The target is a bacterial Hpt domain-containing protein: MSENDFDVVLEELTDRAVGKLLKADTYDASAFDALEDHIWKKAEGLQSETAISKQLLLAIRSATGAIRSRAEYLPAVRQQLHRANDFDVLLDRLIAGERRADRTPGIPRII

The starting antibody Fv, numbered sequentially along each chain: VH: QVQLQESGPGLVKPSETLSLTCTVSGFSISKQDFHWVRQAPGKGLEWLGVILSDGVTKYNTPFTSRLTISVDTSKNQFSLKLSSVTAADTAVYYCARLRFLSGLHWGQGTLVTVSS VL: EIVLTQSPDFQSVTPKEKVTITCRASQSVSIYLHWYQQKPDQSPKLLIKHASELQSGIPSRFSGSGSGTDFTLTINSLEAEDAATYYCQQHFGLYLTFGQGTKLEIK

All structures and outcomes here are computed predictions, untested by experiment.

## Step 1: light-chain L94I

Light-chain L94, in CDR-L3, rests against target K23 and D25. Is the L94I variant predicted to bind more tightly than the starting design, our reference? No, about as tightly, so the reference stands. Isoleucine keeps the D25 contact and loses K23, suggesting that the latter matters little here.

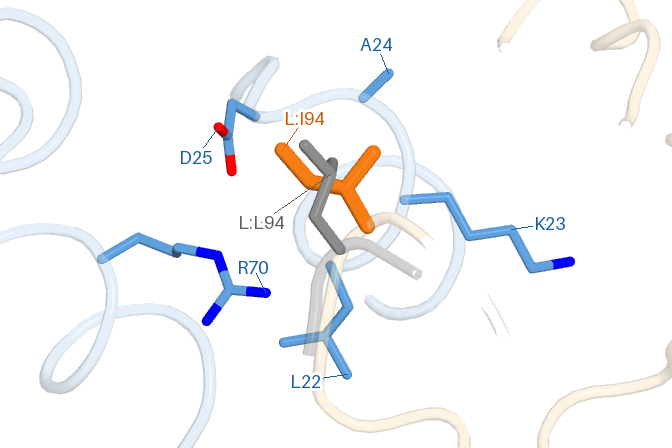
Light-chain L94I, with the old side chain gray, the new one orange, and target residues including K23, A24 and D25 blue. Throughout, dashed lines are the polar contacts of just the one model drawn; only those that persist from model to model count as bonds in the text.

## Step 2: heavy-chain S102P

Heavy-chain S102, in CDR-H3, hydrogen-bonds to target E11. Is S102P bad news for predicted binding? Yes, very bad news. The model finds no reliable pose. Proline lacks serine's hydroxyl and backbone NH, so it probably forfeits that bond, and its ring may distort the loop.

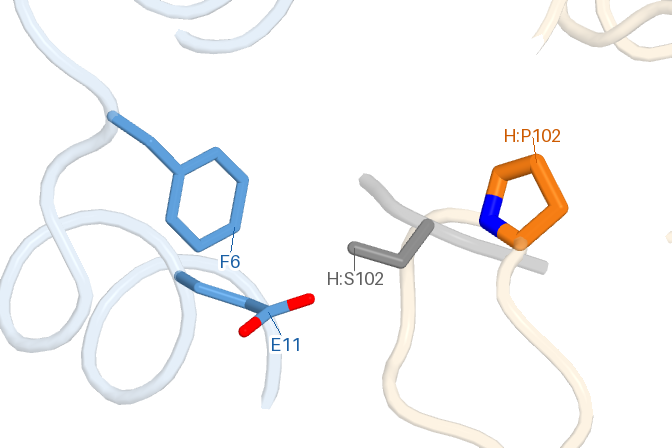
Heavy-chain S102P laid onto the reference pose, with target F6 and E11.

## Step 3: heavy-chain R99N

Heavy-chain R99, in CDR-H3, lies against target E11 and forms salt bridges with E11 and D15. Does R99N favour or disfavour the modelled complex? It disfavours it, leaving the binder's placement uncertain. Short, neutral asparagine presumably cannot bridge these acidic helix residues.

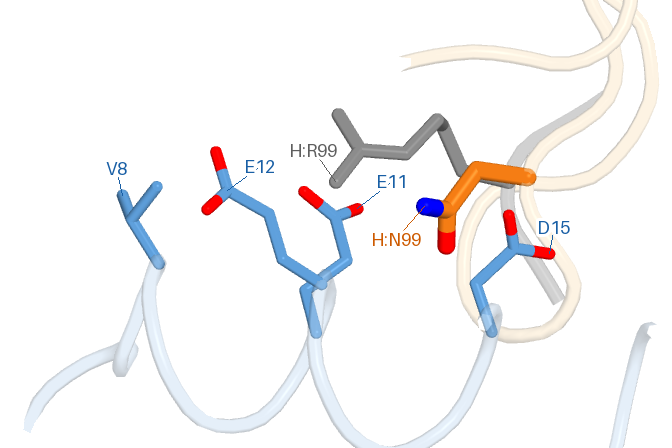
Heavy-chain R99N with target E11, E12 and D15.

## Step 4: heavy-chain R99H

Heavy-chain R99H replaces the same arginine, the partner of target E11 and D15. Is this variant expected to bind more tightly than the reference? No, far less tightly. No dependable pose emerges. Histidine is shorter and mostly uncharged, so the salt bridges are probably lost, and its rigid ring may fit awkwardly.

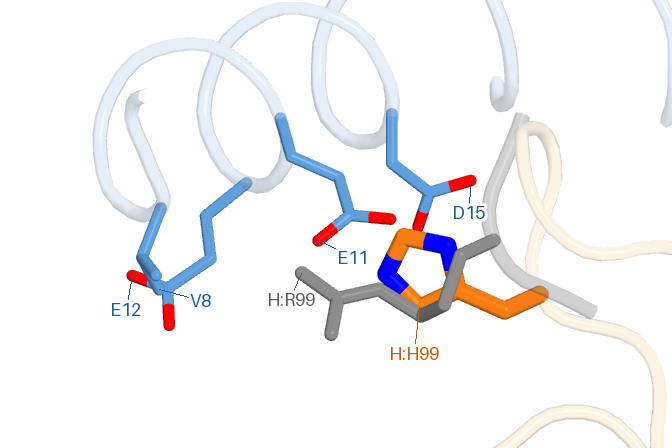
Heavy-chain R99H with target E11, E12 and D15.

## Step 5: light-chain L96I

Light-chain L96, in CDR-L3, has no lasting contact with the target. May I ask whether L96I is bad news for computed binding? Yes, it is. Isoleucine makes no consistent contact either, so the contacts do not explain the loss.

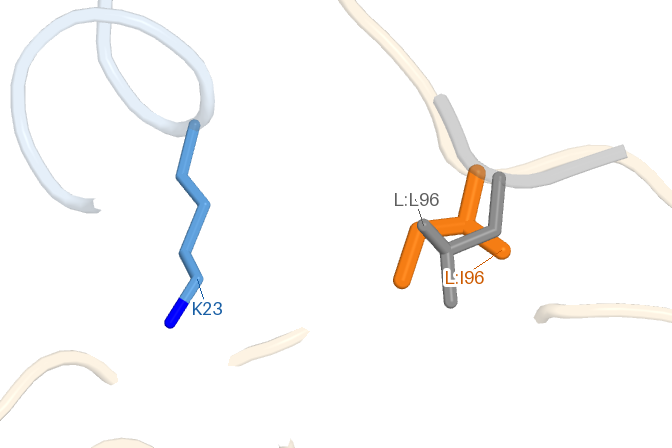
Light-chain L96I with target K23.

## Step 6: light-chain G93E

Light-chain G93, in CDR-L3, just grazes target L22 and R70. Is complex formation favoured or disfavoured by G93E? Strongly disfavoured, the model predicts, and the pose is unresolved. Although glutamate could in principle pair with target R70, there may be no room for it.

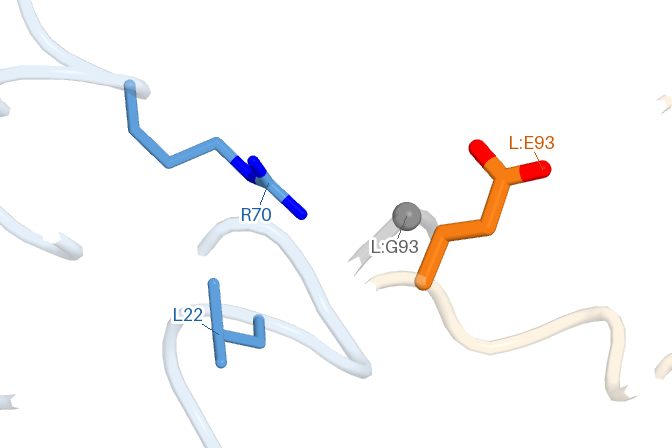
Light-chain G93E with target L22 and R70.

## Step 7: heavy-chain K58F

Heavy-chain K58, in CDR-H2, brushes target K23 and A24. Does the K58F variant bind more tightly than the reference in the model? No, much less tightly. It cannot be placed reliably. A broad, rigid ring may be too bulky for this edge of the interface.

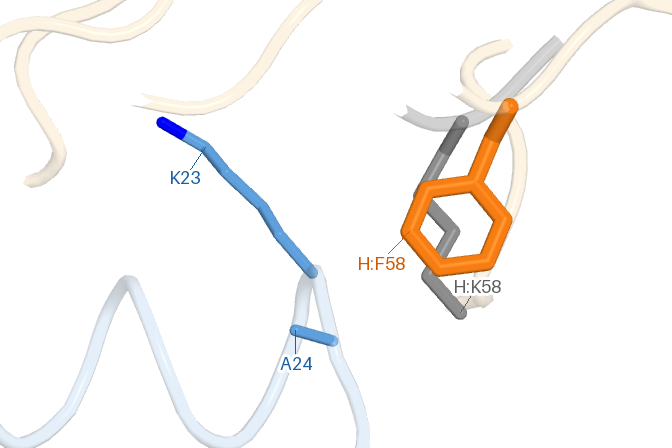
Heavy-chain K58F with target K23 and A24.

## Step 8: heavy-chain L101V

Heavy-chain L101, in CDR-H3, nestles among target L10, E11, T14, Q55 and L58. Is L101V bad news for predicted affinity? Yes, very much so. The new contacts are uncertain, but valine, shorter and branched nearer the backbone, probably cannot fill the space that leucine reaches.

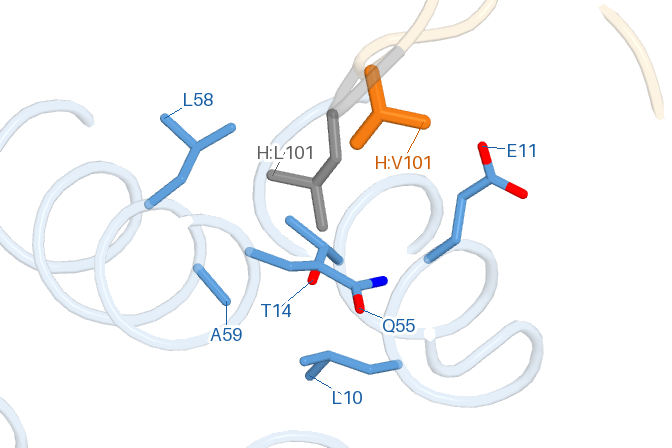
Heavy-chain L101V with target L10, E11, T14, Q55 and L58.

## Step 9: light-chain G93S

Light-chain G93S adds a small polar side chain where glycine skims target L22 and R70. Is the computed complex favoured or disfavoured? Disfavoured, with no settled pose. Serine costs less than glutamate, which would fit a cramped site.

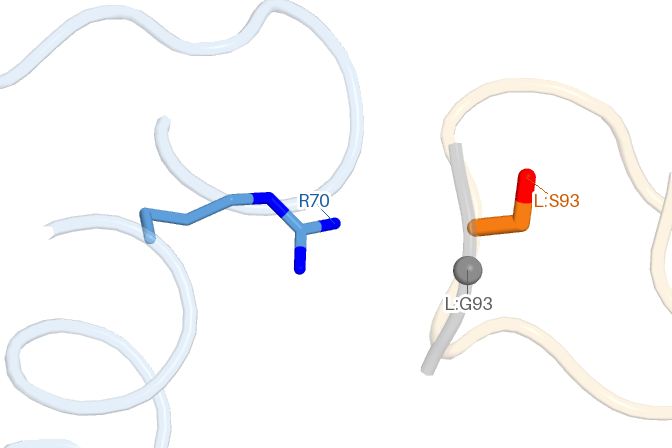
Light-chain G93S with target R70.

## Step 10: light-chain F92L

Light-chain F92, in CDR-L3, presses against target L22 and S69 and has a backbone hydrogen bond with target R70. Is the F92L variant predicted to bind more tightly than the reference? No, far less tightly. Its placement is unclear. Leucine remains hydrophobic but probably cannot cover the helix surfaces as the flat ring does.

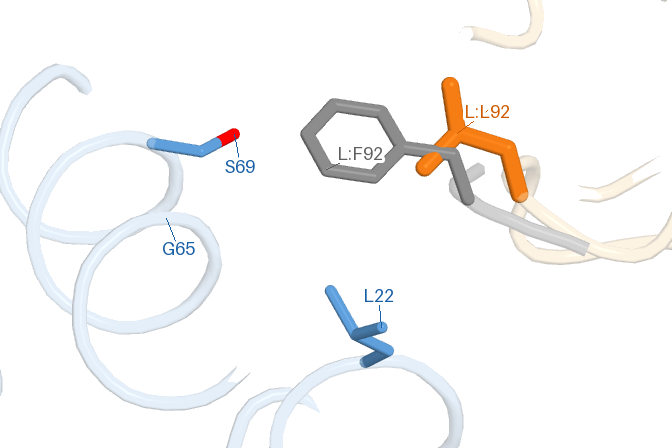
Light-chain F92L with target L22, G65 and S69.

## Step 11: light-chain F92M

Light-chain F92M removes the same ring from target L22 and S69. Is that bad news for modelled binding? Yes, though less so than leucine. Again there is no trustworthy pose. Long, flexible methionine may recover part of the ring's packing.

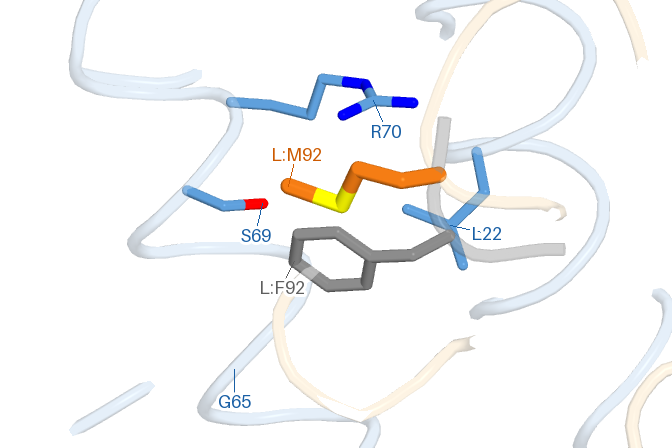
Light-chain F92M with target L22, G65, S69 and R70.

## Step 12: light-chain G93L

Light-chain G93L puts a large hydrophobic residue where glycine lightly meets target L22 and R70. Is complex formation expected to be favoured or disfavoured? Heavily disfavoured, and no clear arrangement emerges. Leucine and glutamate both do badly, pointing to size more than charge.

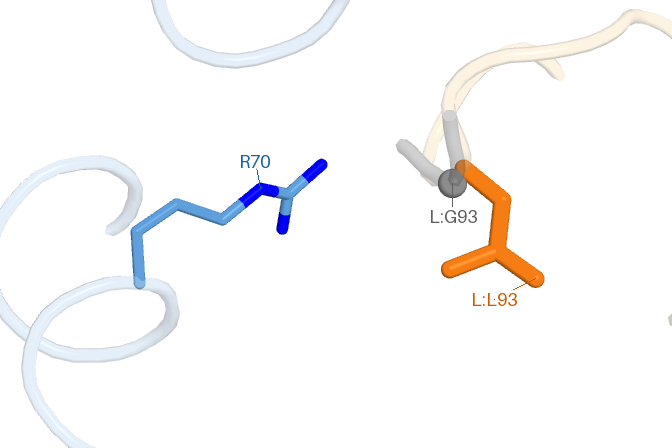
Light-chain G93L with target R70.

## Step 13: light-chain G93A

Light-chain G93A adds only a methyl group to the glycine bordering target L22 and R70. Is computed binding tighter than for the reference? No, it is weaker, and the pose is in doubt. Since even alanine has a cost, the loop may need a backbone shape that glycine adopts most easily.

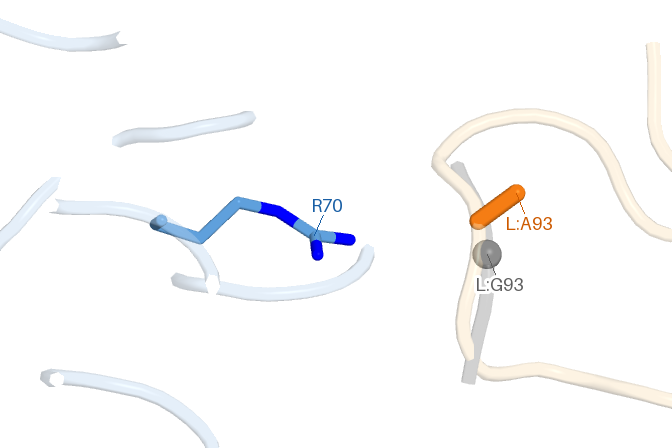
Light-chain G93A with target R70.

## Step 14: heavy-chain F100R

Heavy-chain F100, in CDR-H3, sits against target T14, V18, L22 and S62, with a backbone hydrogen bond to target D15. Might F100R be bad news for predicted binding? Yes, the loss is large. The model cannot position the variant with confidence. Despite the acidic residues nearby, a charged side chain probably suits this largely nonpolar patch poorly.

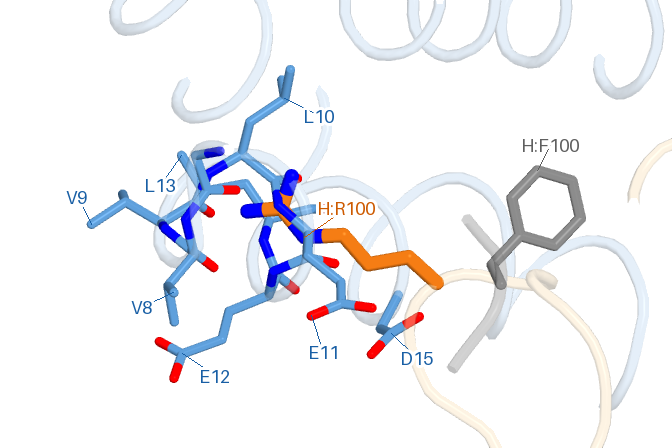
Heavy-chain F100R laid onto the reference pose, with target residues including E11, E12 and D15.

## Step 15: heavy-chain K58V

Heavy-chain K58V replaces the lysine that glances off target K23 and A24. Does the mutation favour or disfavour the modelled complex? It favours it, and this variant becomes the reference.

Valine settles against target A24, and heavy-chain L52 gains contact with target K20. Meanwhile, heavy-chain L101 leaves target E11, and light-chain L94 leaves target K23. A compact hydrophobic residue seems to fit where phenylalanine does not, and removing a positive charge near the target's lysines may also help.

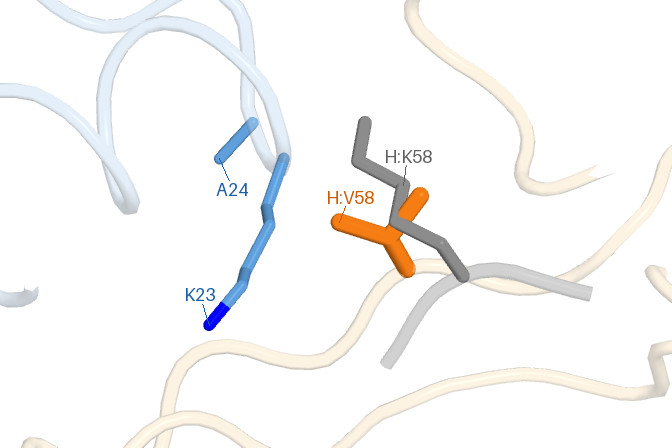
Heavy-chain K58V with target K23 and A24.

## Step 16: heavy-chain F100R

With heavy-chain K58V in place, heavy-chain F100 touches target T14 and V18 and keeps its backbone hydrogen bond to target D15. Is the F100R variant predicted to bind more tightly than this reference? No, far less tightly. The pose is again undetermined, and trading a nonpolar ring for a charge remains the likely cause.

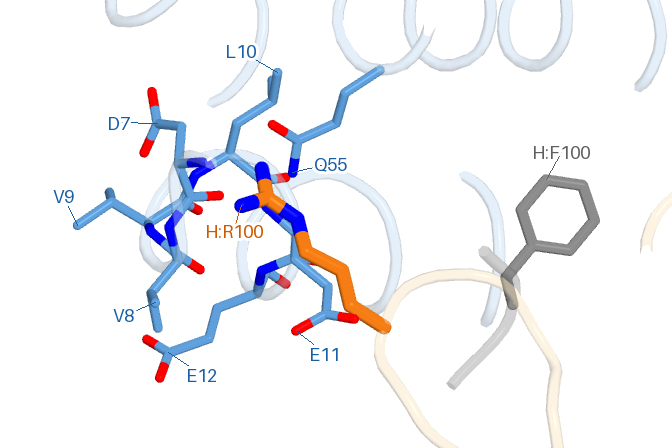
Heavy-chain F100R laid onto the reference pose, with target residues including E11, E12 and Q55.

## Step 17: heavy-chain L98E

Heavy-chain L98, in CDR-H3, leans on target K23 in the reference. Is L98E bad news for predicted binding? No, it is very good news, and heavy-chain K58V+L98E becomes the reference.

Glutamate itself makes no persistent target contact, but the interface shifts. Heavy-chain F100 gains target E12, heavy-chain L101 gains target K23, and light-chain I31 gains target L58. Heavy-chain L52 and V58 lose target K20 and A24, respectively. No direct contact explains the gain. The negative charge may complement the target's nearby lysines, or help CDR-H3 take a different shape.

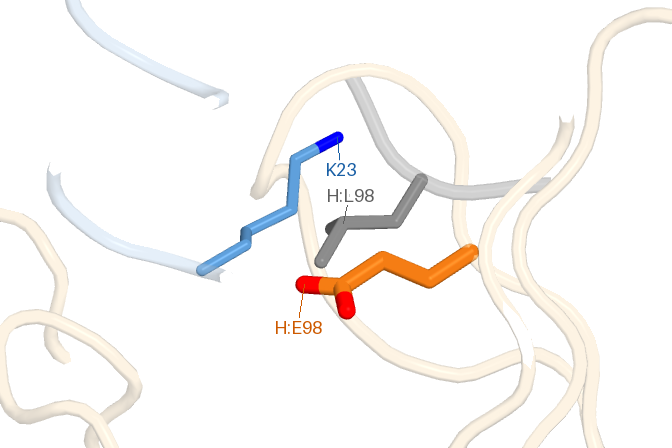
Heavy-chain L98E with target K23.

## Step 18: heavy-chain R99Q

Heavy-chain R99 now only grazes target E11. Is complex formation favoured or disfavoured by R99Q? Neither: the prediction is about the same, and the reference keeps arginine. Glutamine has no regular target contact. The position probably tolerates this mutation because the starting salt bridges are already gone.

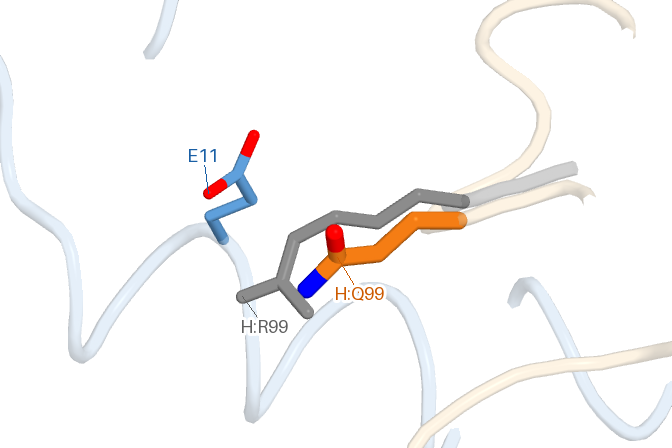
Heavy-chain R99Q with target E11.

## What does this target want from a binder?

The best design overall carries heavy-chain K58V+L98E and is predicted to bind far better than the start, with a confidently modelled interface: VH: QVQLQESGPGLVKPSETLSLTCTVSGFSISKQDFHWVRQAPGKGLEWLGVILSDGVTVYNTPFTSRLTISVDTSKNQFSLKLSSVTAADTAVYYCARERFLSGLHWGQGTLVTVSS VL: EIVLTQSPDFQSVTPKEKVTITCRASQSVSIYLHWYQQKPDQSPKLLIKHASELQSGIPSRFSGSGSGTDFTLTINSLEAEDAATYYCQQHFGLYLTFGQGTKLEIK

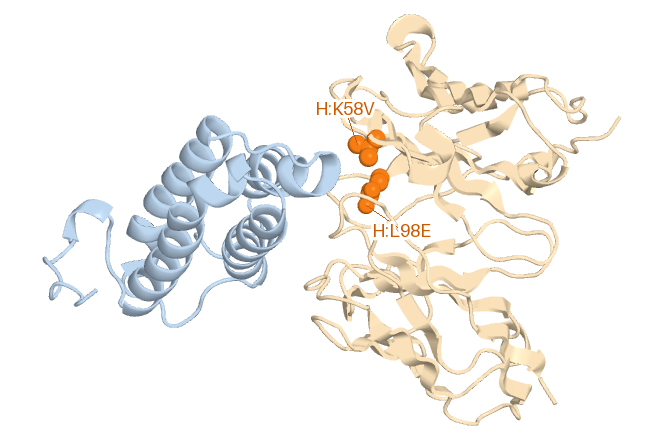
The final complex, with the target pale blue, the binder pale orange, and the side chains of heavy-chain K58V+L98E as orange spheres.

The predictions favour hydrophobic and aromatic packing around target L22. Light-chain F92 covers target L22, G65 and S69 and keeps its backbone hydrogen bond with R70. Light-chain Y32 meets target L22 and hydrogen-bonds to S62, while heavy-chain L101 lies against target L22 and K23. Further out, heavy-chain F100 rests on target E11, E12 and D15, light-chain I31 on target L58, and light-chain L94 on target A24 and D25.

They also favour acidic partners for the target's lysines. In the final model, heavy-chain D33 and D54 form salt bridges with target K23 and K20, respectively, and heavy-chain L52 packs against K23, though no step tests these three. Heavy-chain 58 does best with compact valine and heavy-chain 98 with glutamate, even without firm contacts of their own in that model.

The predictions argue against replacing either phenylalanine (light-chain 92 or heavy-chain 100), adding a side chain at light-chain G93, or shortening heavy-chain L101. They also disfavour proline at heavy-chain 102, phenylalanine at heavy-chain 58 and isoleucine at light-chain 96. Most of these mutations are tested only on the starting design, and context appears to matter: heavy-chain R99 seems important while it bridges target E11 and D15, yet accepts glutamine once the interface has shifted.